The starting design was a 64-residue minibinder of three helices, with no reliably modelled position on its target, an HPt domain-containing protein from Desulfotalea psychrophila.

Target sequence: MWWIGDIYYILKGDTMCEEVSRTCIKKHLLEQFGLEEAQIDALIPRFCTAMIQNQQELDTAIASAVMADIARAAHKIKGALLNLGLQGAGDCALTIEQAAKQESVSFDFSGVSGKLAEILRPLQQ

Starting binder: PEPRGSYFERIIKKTVKPYPKNGSEKQIEKIIEIIYKILRRFGHFLNGNELEELAADLAAELLP

Backbone model:
Amino acid sequence: MWWIGDIYYILKGDTMCEEVSRTCIKKHLLEQFGLEEAQIDALIPRFCTAMIQNQQELDTAIASAVMADIARAAHKIKGALLNLGLQGAGDCALTIEQAAKQESVSFDFSGVSGKLAEILRPLQQ
Amino acid sequence: PEPRGSYFERIIKKTVKPYPKNGSEKQIEKIIEIIYKILRRFGHFLNGNELEELAADLAAELLP
């Protein structure tokens, strides 16, 4: 995987929507924590719920147009996504965070956040 | 970072360690270590309230 860094990143990006699933999160968490499969299964809804709450906070911050609030909310969901193994979605959140920190008035916060929401849709029920 | 490590330990002491010990002490300690690792991994993007709720949820799901 590390030896094909560009291909690895492309494959993660290409499979981001398809691998943005509770199954992919489960595989990642099993590798990270010494828990049984059934224990991970029980936790996945809670992690998905927390991420949906972070997404709602990001949308609220974007509606407020307060750049500091947008940056904080984007930073928060970025961390959640990366810890769930969702690299491409996390990189999307990073672009939102960076644009807010730069106070970019030309960045389409709502549009990019909408793309993030589309990517994350398979995790909702 | 490093100061947040002791913060997570404090949350665990408040939320998890008073939990009745229905399993073996060794089993419970292993579960507490797992909860600590999860909190440390996810805690940097949660509020204190969200983090305490996560700790309680983990205790309810993982402790016997």

All structures and binding outcomes here were computed predictions, not measurements. Substitutions were made in the binder, and each design was compared with the parent sequence, meaning the best so far.

## Design 1

I34W/F45Q/E50W/L58Y — predicted call: worse. Large aromatics entered the binder's second and third helices, while the connecting loop lost a ring. Neither version docked convincingly, so contacts could not explain the decline.

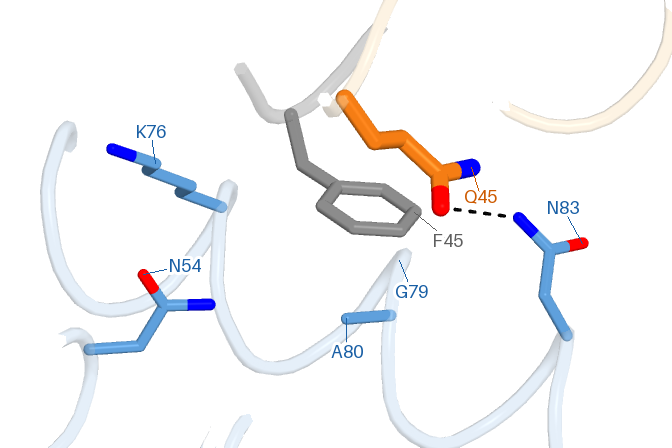
F45Q near target Asn54, Lys76 and Ala80, with the old side chain gray, the new one orange and target residues blue. These views use one predicted model apiece and draw its polar contacts as dashes; the text follows the consensus of the predictions, so the two can differ.

## Design 2

With I38V/E50N applied, predicted binding was roughly maintained. Trimming a hydrophobic side chain in the second helix and removing a charge from the third left the placement unresolved, and the parent sequence stayed.

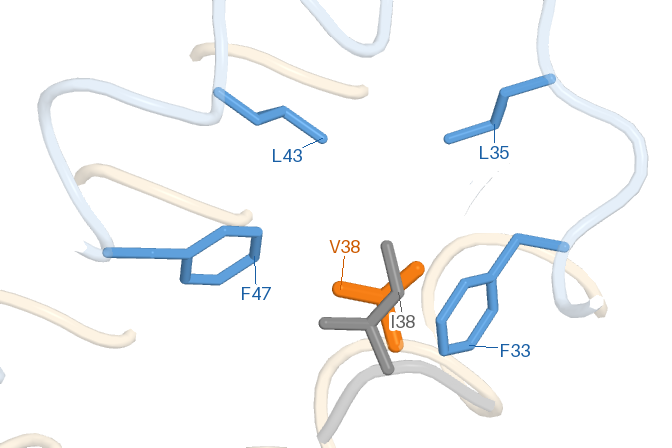
I38V with target Phe33, Leu35, Leu43 and Phe47.

## Design 3

In the I34A/F45Y/L46F/N47V variant, modelled binding was weaker than in the parent sequence. The binder's loop gained a ring and lost an amide, and its second helix lost bulk. Without a dependable complex, the cause remained open.

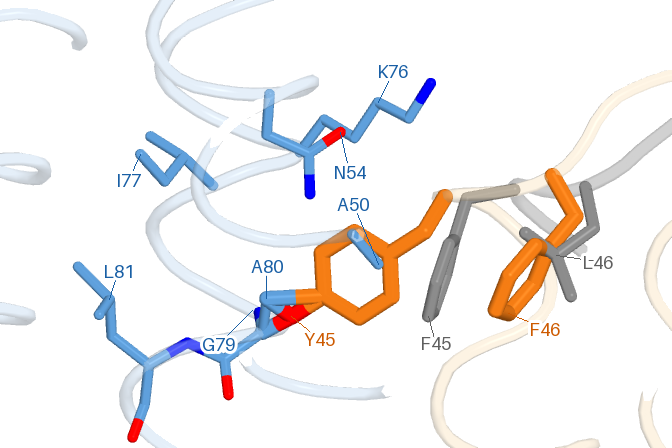
F45Y and L46F near target Ala50, Lys76 and Ala80, with the old binder laid onto the new pose.

## Design 4

Variant H44E/D57T had increased predicted affinity and became the parent sequence. The binder now took a defined position: its third-helix Thr57 hydrogen-bonded to target Arg46, while its loop residue Glu44 only grazed target Lys76. A hydroxyl and a carboxylate plausibly suited these basic neighbours, but neither substitution was tested alone.

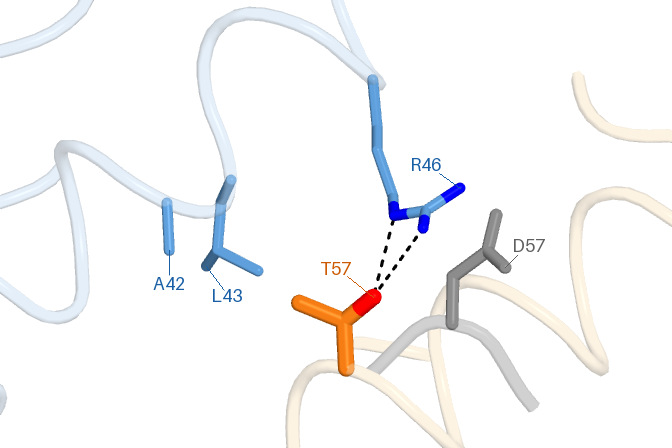
D57T with target Ala42, Leu43 and Arg46.

## Design 5

With I28T/K37R/F45Y/E53D, the binder was predicted to bind about as tightly, and nothing was carried forward. The binder shifted, its Tyr45 lying against target His75 and Gly79 rather than Lys76 and Ala80. Its Arg37 added a hydrogen bond to the backbone of target Gln32, but Asp53 lacked the former salt bridge to target Arg46. Binder position 28 made no lasting contact either way. Gains and losses may have cancelled.

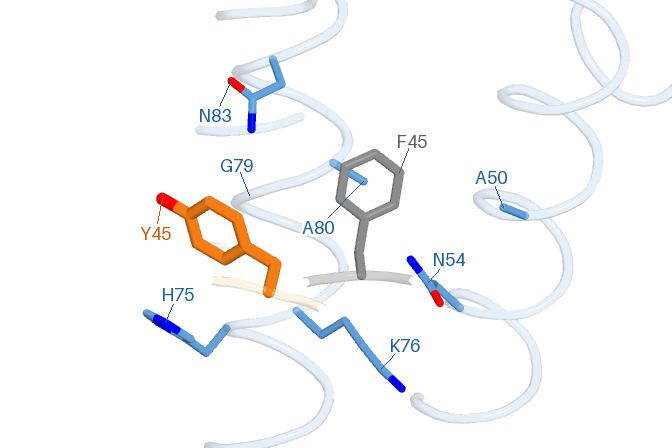
F45Y with target His75, Lys76, Gly79 and Ala80.

## Design 6

E53K/E61K — predicted call: far worse. In the parent's third helix, Glu53 had formed a salt bridge with target Arg46, and Glu61 had contacted target Gln39 and Ala42. Reversing both charges left no reliable placement, perhaps because the helix now repelled that arginine.

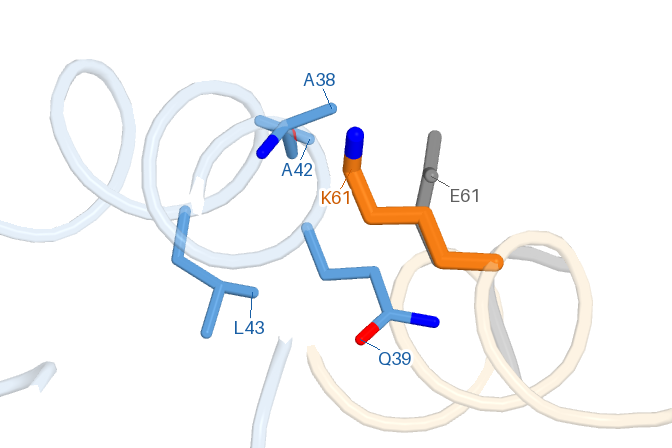
E61K near target Gln39 and Ala42, with the variant laid onto the earlier pose.

## Design 7

With R41K/L54E applied, predicted binding was reduced, and docking became uncertain. Binder Arg41, in the second helix, had hydrogen-bonded to target Gln32 and rested against Phe33 and Asn83; binder Leu54 had covered target Phe47. Losing either the flat guanidinium group or the hydrophobic contact could have been responsible.

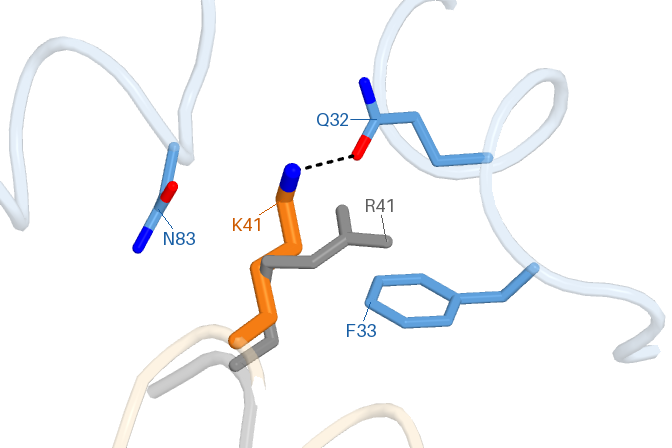
R41K with target Gln32, Phe33 and Asn83.

## Design 8

In the E44D/F45W/L58I/L62F variant, computed binding was weaker than in the parent sequence. Binder Phe45 had lain against target Lys76 and Ala80, while binder Leu58 and Leu62 had together met target Leu35, Gln39 and Leu43. Larger rings and altered branching may have fitted poorly, but no clear complex emerged to show it.

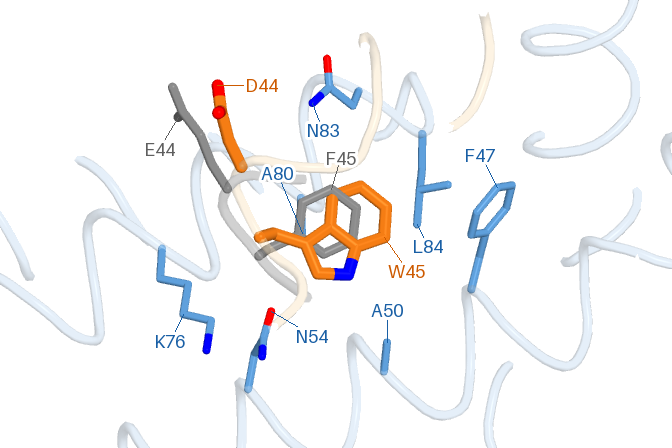
F45W and E44D near target Asn54, Lys76 and Ala80.

## Design 9

Variant L54R had sharply decreased predicted affinity relative to the parent sequence. The binder's third-helix leucine had packed against target Phe47, and replacing it alone unsettled the docking. A long, charged side chain probably suited that aromatic surface poorly.

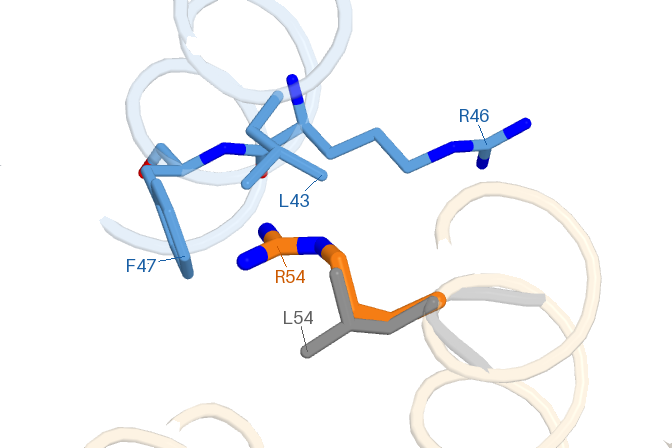
L54R near target Leu43, Arg46 and Phe47, overlaid on the earlier pose.

## Design 10

With L62W, the binder was predicted to bind less tightly. Its Leu62, late in the third helix, had touched target Leu35 and Gln39. The variant lacked a dependable placement, suggesting that an indole was too bulky there.

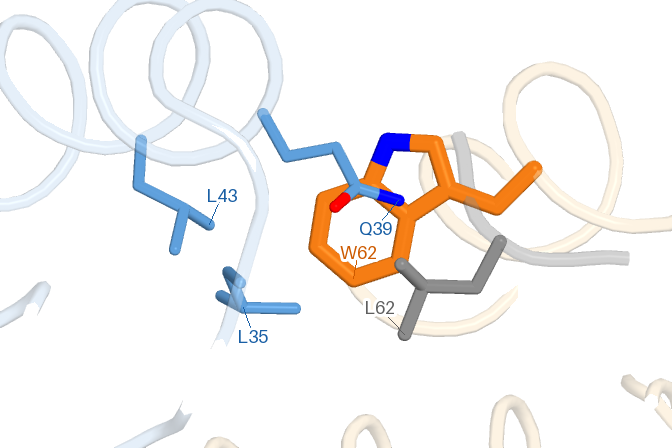
L62W with target Leu35, Gln39 and Leu43.

## Design 11

E44D/F45L — predicted call: worse. The binder's loop acid was shortened, the ring against target Lys76 and Ala80 was removed, and docking became unclear. Since binder Glu44 had made little contact, the ring was the likelier loss, though this was not isolated.

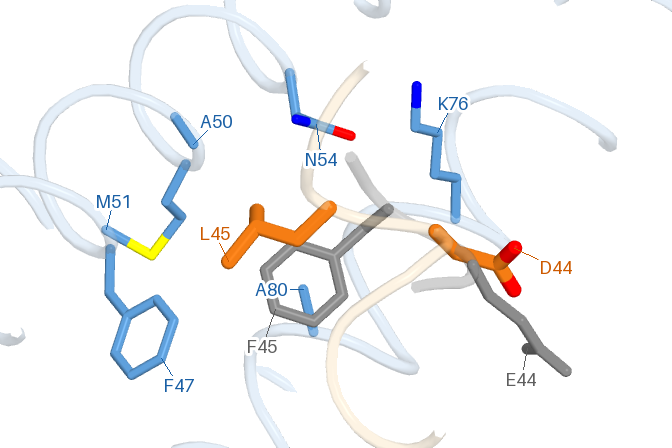
F45L and E44D near target Asn54, Lys76 and Ala80.

## Design 12

With F45Y applied, predicted binding was greatly enhanced, giving a new parent sequence. Binder Tyr45 kept the backbone hydrogen bond to target Asn54 and the packing against Lys76 and Ala80, and also reached Gly79, where the lack of a side chain can let a ring lie close. Binder Asn47 gained hydrogen bonds to target Glu57 and Lys76, and binder Glu50 met target Gln53.

The added hydroxyl had no evident hydrogen-bond partner on the target, so the benefit may have come from better seating of the whole loop. In designs 3 and 5, the different accompanying residues had presumably masked it.

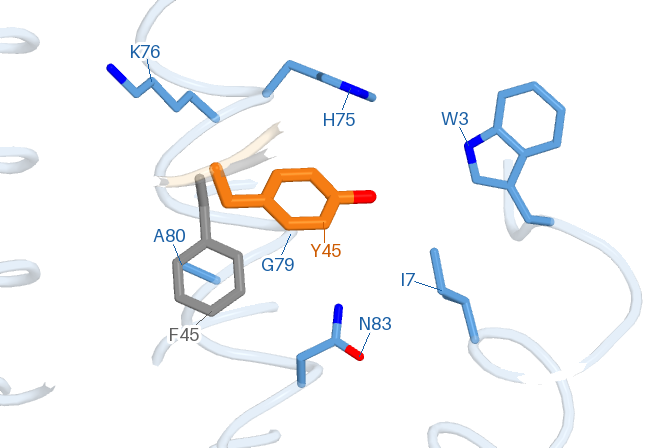
F45Y near target Lys76, Gly79 and Ala80, with the old binder laid onto the new pose.

## Design 13

In the L54E variant, modelled binding was far weaker than in the parent sequence, with no settled placement. Both charges had now fared badly in place of binder Leu54, suggesting that what mattered was hydrophobic cover for target Phe47, even with target Arg46 nearby.

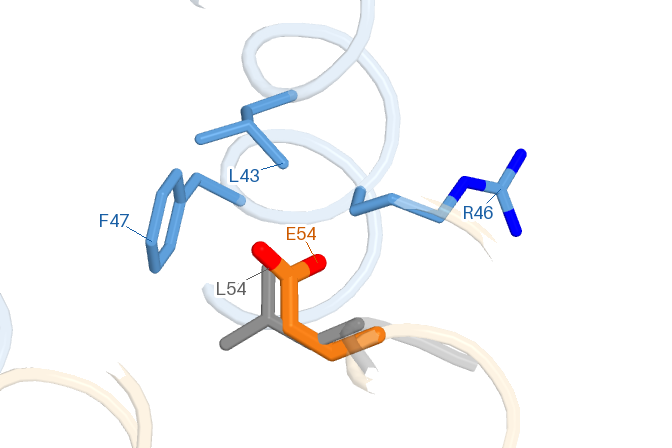
L54E near target Leu43, Arg46 and Phe47, overlaid on the earlier pose.

## Design 14

Variant I11L had greatly decreased predicted affinity. Neither side chain at this first-helix position steadily touched the target, yet binder Asn47 lost its hydrogen bonds to target Glu57 and Lys76. Direct contacts offered no explanation; altered packing within the binder may have disturbed the loop.

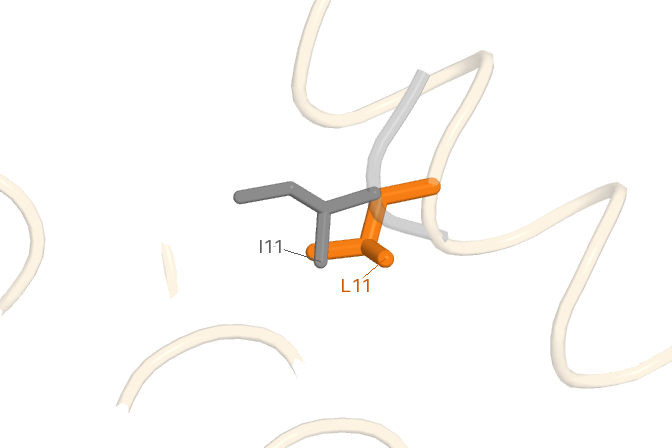
I11L, with no target residue close enough to be drawn.

## Design 15

With G23A/I38V/E50S/L63A, the binder was predicted to bind more tightly, and all four entered the parent sequence. Binder Ser50 hydrogen-bonded to target Gln53, where glutamate had only leaned against Ala50 and Gln53. Binder Val38 kept the contact with target Phe33, while binder positions 23 and 63 stayed outside the interface.

Elsewhere, binder Ile34, Lys37 and Leu46 gained packing against target Leu35, Phe33 and Phe47, respectively, although binder Leu62 left target Leu35. Smaller side chains may have allowed a closer fit, but no single substitution could be credited.

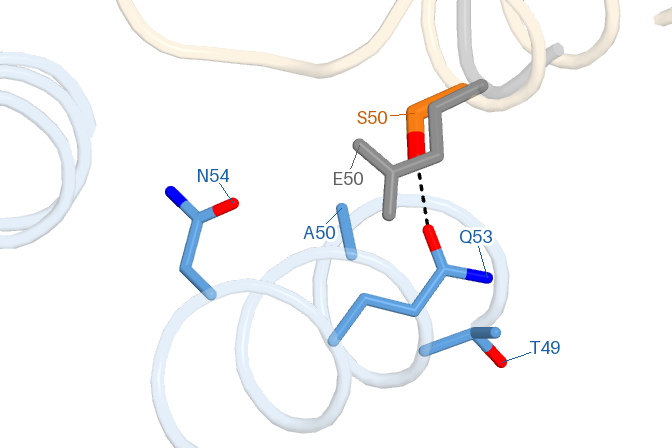
E50S with target Thr49, Ala50, Gln53 and Asn54.

## Design 16

E44Y/S50V — predicted call: far worse. Valine could not supply the hydroxyl that binder Ser50 had offered target Gln53, and tyrosine replaced the loop acid near target Lys76 with a bulky ring. Either might explain why the binder no longer docked reliably.

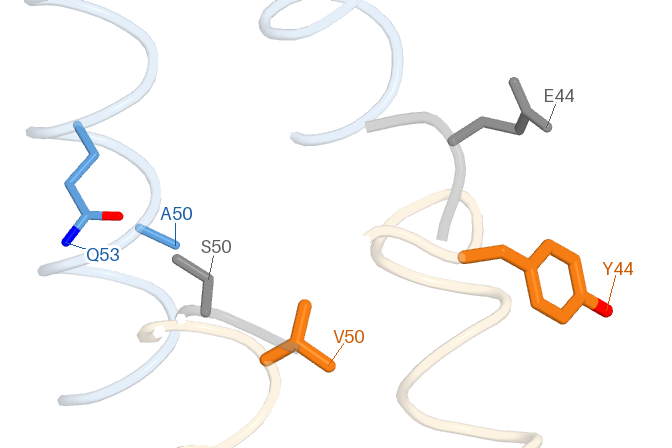
E44Y and S50V with target Ala50 and Gln53, overlaid on the earlier pose.

## Design 17

With Y45F/N49L/S50T/L54R applied, predicted binding was greatly reduced, and the placement was unresolved. This undid the favorable tyrosine and again put a charge by target Phe47. It also altered binder Asn49 and Ser50, both hydrogen-bonded to target Gln53, though their share of the loss was unknown.

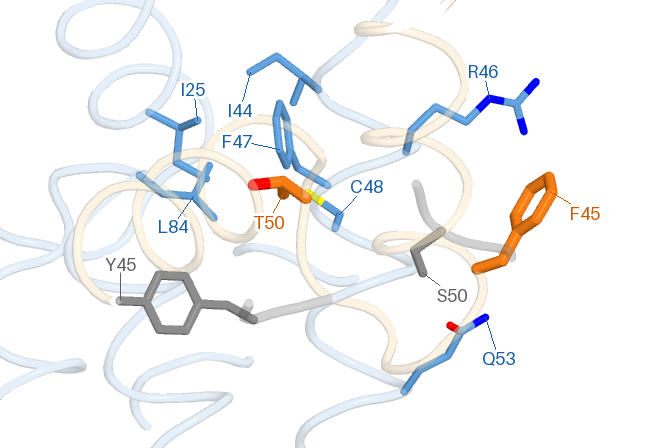
Y45F and S50T with target Arg46, Phe47 and Gln53, overlaid on the earlier pose.

## Design 18

In the F42L variant, computed binding was far weaker than in the parent sequence. Binder Phe42, in the second helix, had spanned target Phe33, Phe47, Asn83 and Leu84. Leucine reached only Phe47 and Asn83, and binder Asn47 lost its hydrogen bond to target Glu57. The smaller side chain apparently underfilled this largely hydrophobic pocket.

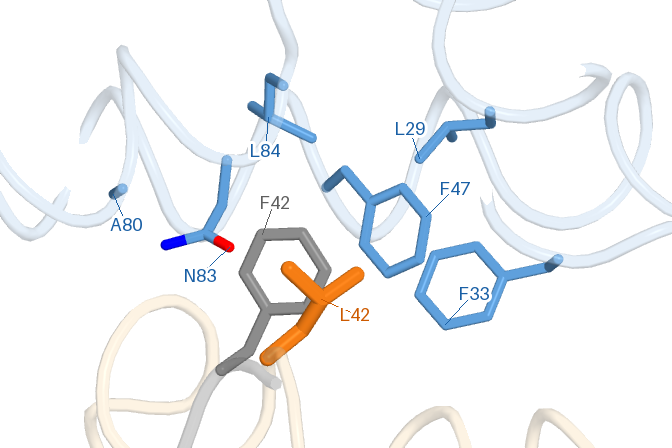
F42L with target Phe33, Phe47, Asn83 and Leu84.

## Design 19

Variant K37L/L46W/L54M/L62Q had sharply decreased predicted affinity. Binder Lys37 had engaged target Gln32 and Phe33, binder Leu46 and Leu54 had shared target Phe47, and binder Leu62 had touched target Gln39. Crowding around Phe47 was plausible, but with no trustworthy complex the cause remained uncertain.

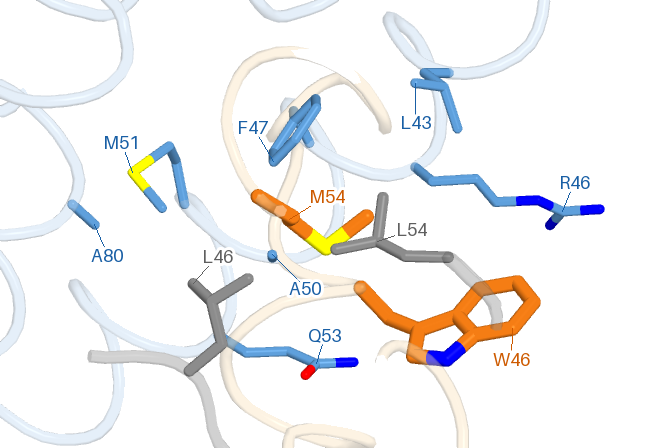
L46W and L54M near target Arg46, Phe47 and Ala50, overlaid on the earlier pose.

## What the predictions favored

Design 15 was the best overall, carrying G23A/I38V/H44E/F45Y/E50S/D57T/L63A. It had a confidently modelled interface and far better predicted binding than the start.

Final binder: PEPRGSYFERIIKKTVKPYPKNASEKQIEKIIEIIYKVLRRFGEYLNGNSLEELAATLAAELAP

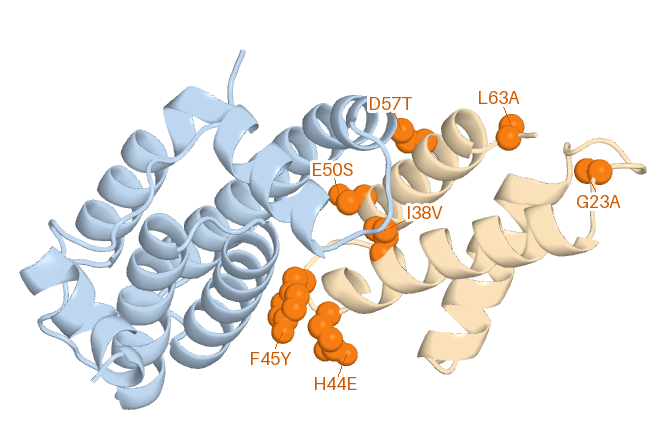
The final complex, with the target pale blue, the binder pale orange and side chains that differ from the start as orange spheres.

The predictions favored a hydrophobic centre: an aromatic Phe42 on the binder against target Phe33, Phe47 and Leu84, with binder Leu46 and Leu54 also covering Phe47. Binder Ile34, Val38 and Leu58 extended this surface over target Phe33, Leu35 and Leu43. At binder position 45, tyrosine was preferred to phenylalanine against target Lys76, Gly79 and Ala80.

Around that centre, the favored design offered hydrogen-bonding side chains, though none was tested singly: binder Lys37 and Arg41 for target Gln32, Asn47 for target Glu57 and Lys76, Asn49 and Ser50 for target Gln53, and Thr57 for target Arg46.

On the binder, the predictions argued against either charge at position 54, shrinking Phe42 to leucine, tryptophan at 62, and paired lysines at 53 and 61. They also favored keeping Ile11, despite its distance from the target.